# Fitting a minibinder to a Gp15 family protein

How can a small helical protein cover an oily surface while also satisfying the polar groups beside it? That is the problem posed by this site on a bacteriophage Gp15 family protein from Dielma fastidiosa. Its helices display methionine, leucine and isoleucine side chains among charged and polar ones, and an adjoining loop adds backbone groups that need hydrogen-bond partners if they are taken out of water.

Target sequence, possibly one domain of the protein: MNILVDQFPSKVKIDGKDYGLNTDFRIGLKIMFAMQDDGLTMQEKMIVMLQLLYKEIPNDLEKAVEYAIAFLNCNEHGKEKAGISVTLFSWEKDAKYIYSAIRQSHGIDLDNEKIHWWKFMYMFLDLNPDCFFNRLVGVRDRKAKGKMDKADKEFYRQNKDIIDLPLKLSPEEKLKIEQFRKLLGKAGDESG

Starting binder, 63 residues long: MSEELEREGEELNEEFARLNARLQVAEGEERKKVMEELNEFFGRFFEYMERVEEEEARERARQ

Here is the predicted structure of the unmutated complex.
């Protein structure tokens, strides 16, 4: 598939049957909200993904999960997963900064658009390097590495509530996320 | 992968198909029951996937 030639996918074929996908970017974001929600079990996250993405959930569970994960990752198999490390941003907490960054970088007002999930993700991966969202991510990354300079420390002091993320996971919660990530990685490694 | 794990995987897929069919038509209290059963099912599915990964890791280590 070449995204310059082919239209973005709106269905998957499993055992000779087509299953429609809910491709609006808001559906993708709701799934991502669930994935970052510490109050949900891994089982609940899986159920949310399948119920939201598919118009009719396929009975072939392994392929349904595989194709859902592949779709959410924009079919980027064998490479770095799409997006910034999940430890550096929150889809929910940073929502207004991401919204503003998309408008600033691409001239798109997300509130007034029906946008395929892949198009949204490609815009999100290509944000203006000077936008406020990227500044937040940069300070968070340098803070995590112990490399904040004087300007970073002043910015952090003034914006602590914005910069500090609720995604500081306990060791048990990190293990659960890694188990889910392994499941996503295995599904992404199989050609469908 | 062992024949036992393959059989377990097939049984899990058949169980999921039955739950999924119920989910498509369930409303009210029946829907809550199906969601609870799906939650327990996915717990067992994740444990199964972990056993598959452990077996694959052991086979890689032997080679």
């Amino acid at each position: 598939m070449n995204i310059l030639v082919d239209q973005f996918p709106s269905k998957v074929k499993i055992d000779g049957k087509d299953y429609g996908l809910n491709t609006d970017f808001r559906i993708g974001l709701k799934i991502m909200f669930a994935m970052q929600d510490d109050g949900l079990t891994m089982q609940e996250k899986m159920i949310v993904m399948l119920q939201l993405l598919y118009k009719e959930i396929p009975n072939d569970l392994e392929k349904a999960v595989e194709y859902a994960i592949a779709f959410l990752n924009c079919n980027e198999h064998g490479k770095e997963k799409a997006g910034i490390s999940v430890t550096l941003f929150s889809w929910e907490k940073d929502a207004k900064y991401i919204y503003s960054a998309i408008r600033q970088s691409h001239g798109i007002d997300l509130d007034n658009e029906k946008i395929h999930w892949w198009k949204f993700m490609y815009m999100f991966l290509d944000l203006n390097p000077d936008c406020f969202f990227n500044r937040l991510v940069g300070v968070r990354d340098r803070k995590a590495k112990g490399k904040m300079d004087k300007a970073d420390k002043e910015f952090y002091r003034q914006n602590k509530d914005i910069i500090d993320l609720p995604l500081k996971l306990s060791p048990e919660e990190k293990l659960k996320i890694e188990q889910f990530r392994k499941l996503l990685g295995k599904a992404g490694d199989e050609s469908g | 992968m062992s024949e036992e794990l393959e059989r377990e995987g097939e049984e899990l897929n058949e169980e999921f198909a039955r739950l999924n069919a119920r989910l498509q038509v369930a409303e009210g209290e029946e829907r809550k029951k199906v969601m609870e059963e799906l939650n327990e099912f996915f717990g067992r599915f994740f444990e199964y996937m972990e056993r598959v990964e452990e077996e694959e890791a052991r086979e890689r280590a032997r080679q």

Every structure and outcome here is computed, and none comes from a binding experiment. Each mutant is made from and compared with the reference, the best design so far, which at first is the starting binder. Substitutions always refer to the binder.

## F42R and E56G

The first mutant combines F42R and E56G in helix 2. Binder F42 rests against target Q43, M46, I47, L50 and L61, while binder E56 has no consistent partner. The pair is predicted to be strongly deleterious and is dropped.

The mutant cannot be placed reliably on the target. Putting a charged arginine into a largely nonpolar patch is a likely cause, although glycine may also weaken the helix.

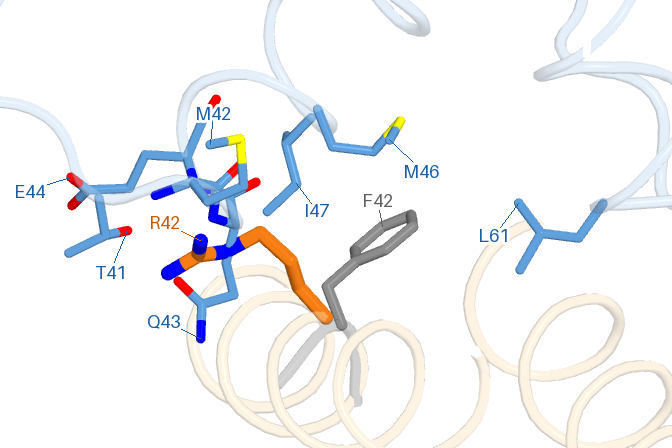
F42R is overlaid on the earlier design's pose, with the old side chain in gray, the new one in orange and target residues, including Q43, M46, I47 and L61, in blue. Here and below, any dashes link polar atoms that lie close in one sampled model; the discussion ignores those that don't recur across predictions.

## F16I and E50N

F16I replaces a helix 1 ring that lies against target I57, N59 and L61, and E50N alters a helix 2 residue with no regular contact. Together they are predicted to diminish binding sharply, so the reference stands.

No dependable bound arrangement emerges. The smaller, branched isoleucine probably covers the loop less well than phenylalanine, but its effect cannot be separated from that of E50N.

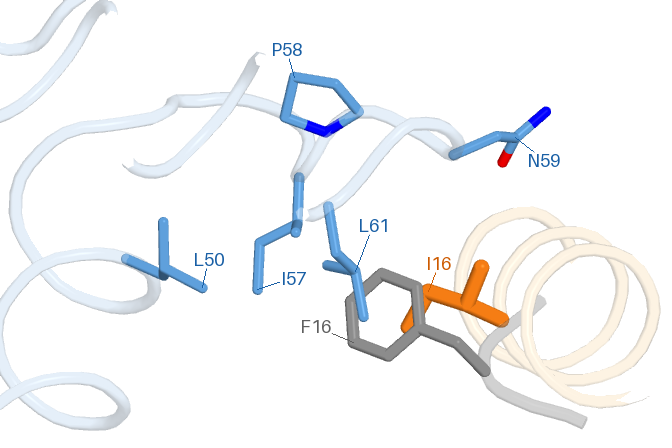
F16I is shown with target L50, I57, P58, N59 and L61.

## L38F

L38F enlarges a helix 2 side chain that only grazes target I47. The substitution is expected to hurt and is not kept.

The mutant's position on the target is uncertain. A rigid ring may not fit where leucine does, though such a faint original contact explains little.

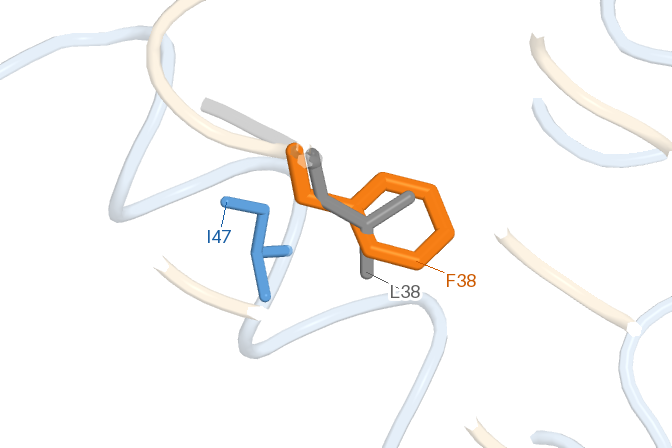
L38F appears beside target I47.

## N39G

N39G removes a helix 2 side chain that brushes target T41, Q43, E44 and I47. This is predicted to destabilize the complex, and asparagine stays.

The model settles on no clear binding mode. Because glycine frees the backbone to adopt many shapes, a plausible cost is a less stable helix one turn from binder F42.

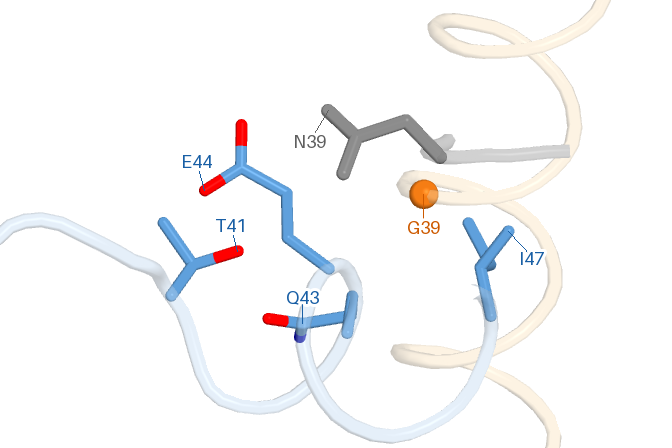
N39G is drawn with target T41, Q43, E44 and I47.

## N13Q

In helix 1, binder N13 hydrogen-bonds to the backbone of target L61. N13Q keeps the amide and lengthens the side chain by one carbon. The mutant is predicted to bind much more tightly and becomes the reference.

Q13 bonds to the backbones of both target N59 and L61, while binder M35 loses its packing against target I47. The extra reach probably lets one amide satisfy two backbone groups where the target's loop joins a helix.

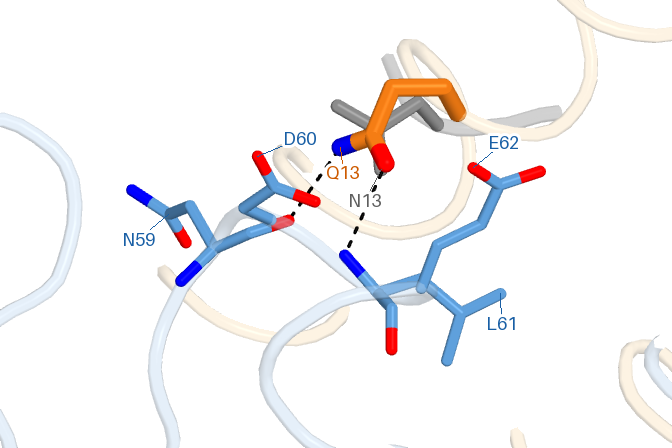
N13Q is shown with target N59, D60, L61 and E62.

## N20L

N20L exchanges an amide for a hydrocarbon of similar size in helix 1. In the reference, N20 lies against target I57 and hydrogen-bonds to N59 and the backbones of I57 and P58. The change is predicted to diminish binding greatly and is discarded.

No trustworthy placement is found. Leucine's side chain cannot form hydrogen bonds, so it would likely cover the loop's polar groups without giving them a partner.

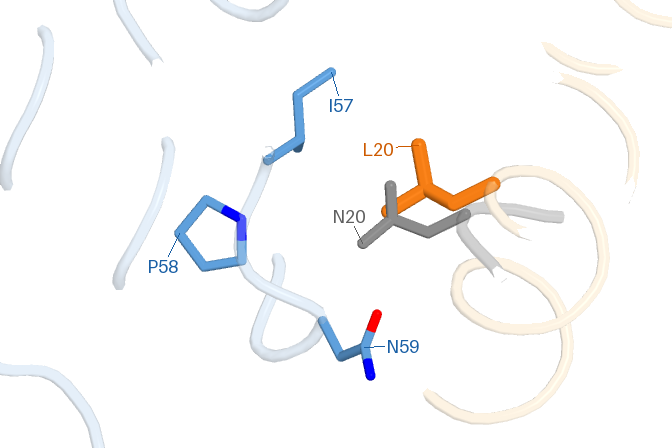
N20L appears with target I57, P58 and N59.

## A17H

The methyl group of binder A17, in helix 1, sits against target N59. A17H puts a polar ring there. It is predicted to be highly deleterious, and alanine is retained.

H17 nevertheless keeps the contact and adds a hydrogen bond to target N59, and binder M35 regains its packing on target I47. These contacts do not explain the result. Crowding or the cost of stripping water from histidine might outweigh the added bond.

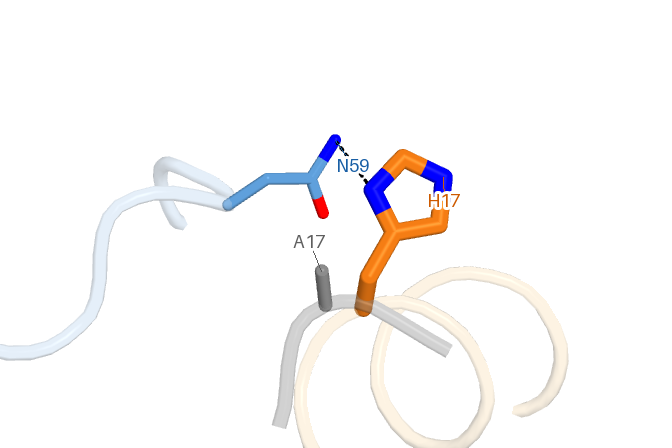
A17H is shown beside target N59.

## M35L and M49Y

M35L and M49Y replace two helix 2 methionines, the first touching target Q51 and the second target L183 and L184. The combination is predicted to be beneficial, and both substitutions join N13Q in the reference.

L35 only skims target I47 and Q51. Y49 gives up target L184 but stays against L183 and hydrogen-bonds to its backbone, and binder Q13 gains contact with target D60. The tyrosine's bond is a plausible contributor, but neither substitution is tested alone.

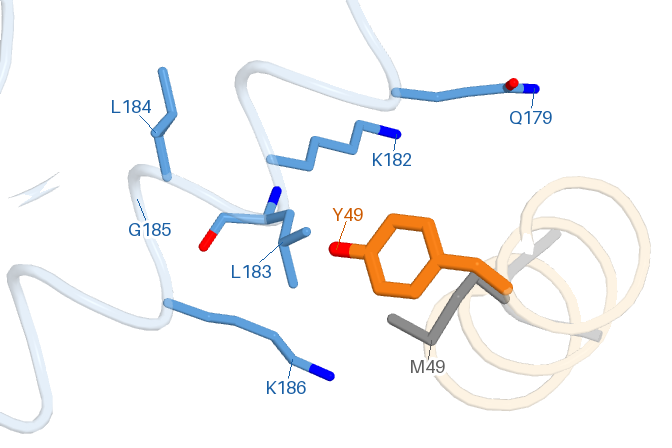
M49Y is drawn with target Q179 and K182 through K186.

## E10R

E10R reverses the charge of a helix 1 residue with no persistent target contact. The substitution is predicted to be neutral, leaving the reference unchanged.

Arginine finds no lasting partner either, which suggests that the interface is largely indifferent to this charge.

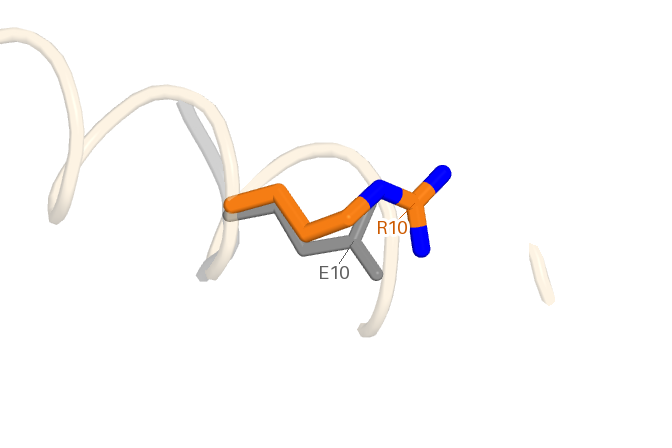
E10R is shown with no target residue near enough to draw.

## F16L and F42G

F16L and F42G remove a ring from each helix. Binder F16 covers target I57, N59 and L61, and binder F42 meets target Q43, M46, I47, L50 and L61. This mutant is predicted to bind far more weakly and is set aside.

Its bound geometry is unresolved. Glycine presumably leaves the nonpolar patch uncovered, and leucine may fit the loop less well, but their shares of the loss are unknown.

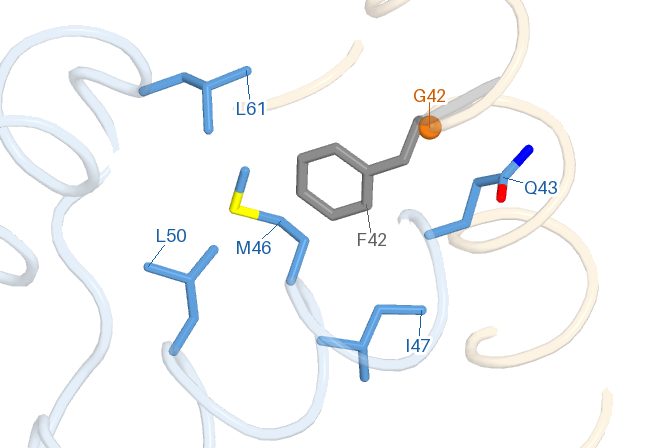
F42G is overlaid on the earlier design's pose with target Q43, M46, I47, L50 and L61.

## Q24K and Y48W

Q24K adds a positive charge in helix 1, where glutamine lightly touches target E56 and I57. Y48W enlarges a helix 2 ring that has no stable contact with the target. The pair is expected to make little difference and is not adopted.

K24 lies against target E56 and forms a salt bridge with it, W48 remains unengaged, and binder Q13 loses its contact with target D60. The salt bridge may be worth little, or the two substitutions may offset each other.

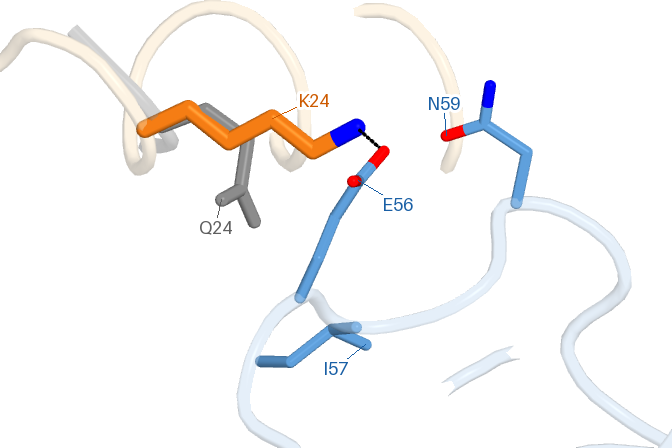
Q24K appears with target E56, I57 and N59.

## F42M and F46L

F42M and F46L keep two helix 2 positions hydrophobic while removing their rings. Binder F42 spans target Q43, M46, I47, L50 and L61, and binder F46 leans on target M42, Q43 and M46. The changes are predicted to destabilize the complex, so both phenylalanines stay.

The new methionine reaches only target Q43 and L61. The leucine keeps target M42 and Q43 but trades M46 for F180, and binder F45 picks up target E62. Hydrophobicity alone seems insufficient here, probably because broad rings cover the target helix more completely.

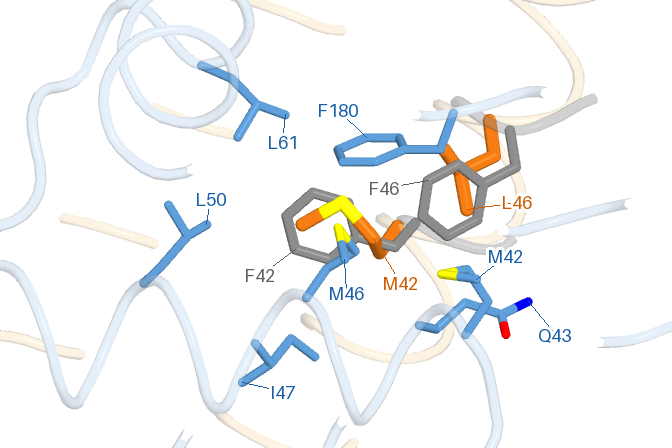
F42M and F46L are shown with target M42, Q43, M46, I47, L50, L61 and F180.

## A17S and F46P

A17S adds a hydroxyl beside target N59, and F46P replaces the ring that meets target M42, Q43 and M46. These substitutions are expected to hurt severely, and neither is kept.

The complex cannot be modelled with confidence. Proline is the likelier culprit, since it removes the aromatic surface and lacks the backbone NH that a helix needs, but serine may contribute.

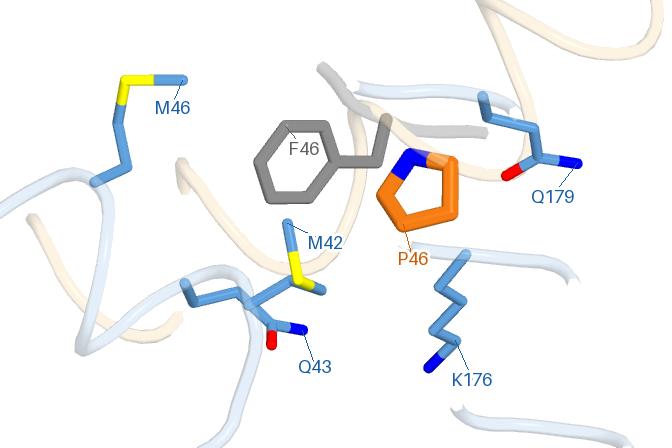
F46P is overlaid on the earlier design's pose with target M42, Q43, M46, K176 and Q179.

## Q24K

Q24K now appears alone, replacing the glutamine that grazes target E56 and I57. It is predicted to be neutral, and the reference keeps Q24.

Lysine again forms a salt bridge with target E56, so Y48W is unlikely to be masking a benefit in the earlier pair. At the edge of an interface, pairing two charges may only just repay the interactions with water that they give up.

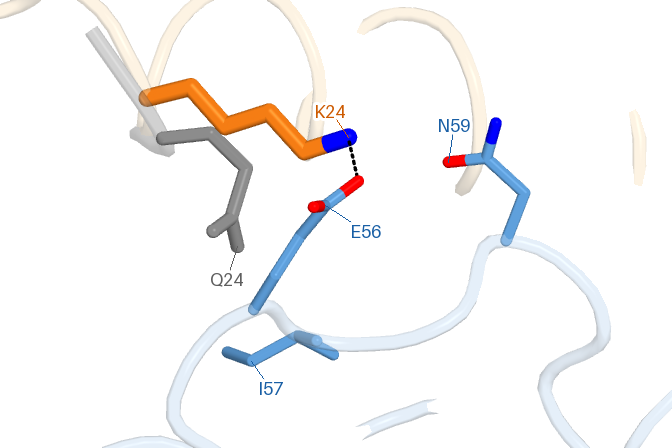
Q24K is drawn beside target E56, I57 and N59.

## F45W and Y49K

In helix 2, F45W enlarges a ring that rests on target L61. Y49K replaces the tyrosine that touches target L183 and bonds to its backbone. The pair is predicted to boost binding and is carried forward.

W45 covers both target L61 and V65. K49 loses the backbone bond but keeps contact with target L183 and forms a salt bridge with target E62. Wider nonpolar coverage and the new charge pair could each help, and this mutant does not distinguish them.

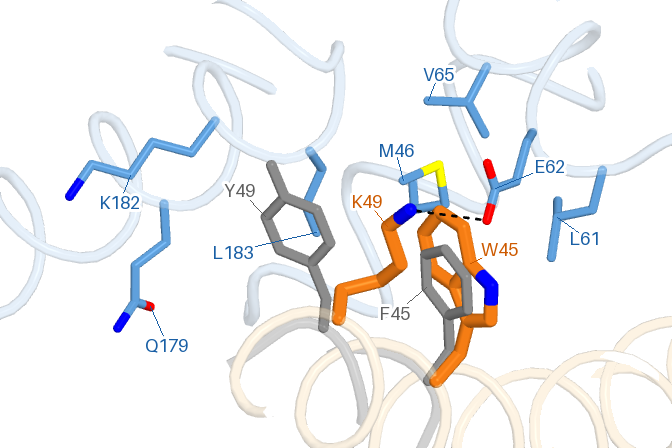
Y49K and F45W are shown with target residues including L61, E62, V65 and L183.

## The resulting design

The best design overall carries N13Q, M35L, F45W and M49K relative to the start, and is predicted to bind much more tightly. Its interface is modelled with confidence and also shows binder F46 touching target L183 and binder E50 hydrogen-bonding to target Q179.

Final sequence: MSEELEREGEELQEEFARLNARLQVAEGEERKKVLEELNEFFGRWFEYKERVEEEEARERARQ

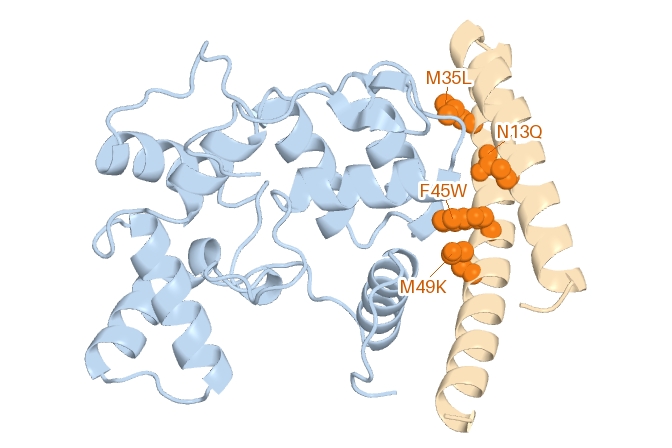
The final complex has the target in pale blue and the binder in pale orange, with side chains that differ from the start as orange spheres.

## What this target wants from a binder

Along the target's loop, the predictions favor amides that reach the backbone: glutamine at binder position 13 and asparagine at 20. Between them they favor a small alanine at 17 and apparently phenylalanine at 16, although that ring is only replaced in double mutants.

Against the target's helices, they favor an aromatic face of binder F42, W45 and F46, alongside the untested F41, covering target M46, I47, L50, L61 and V65. In combination with W45, position 49 suits lysine, with a long stem for target L183 and a charged tip for target E62. This evidence also comes from paired substitutions.

The predictions argue against charge or lost bulk in the aromatic face, glycine or proline in the contacting stretch of helix 2, a nonpolar residue at 20, and rings at 17 or 38. Positive charge at binder positions 10 and 24 offers no clear predicted gain, and an added hydrogen bond or salt bridge does not by itself ensure tighter predicted binding.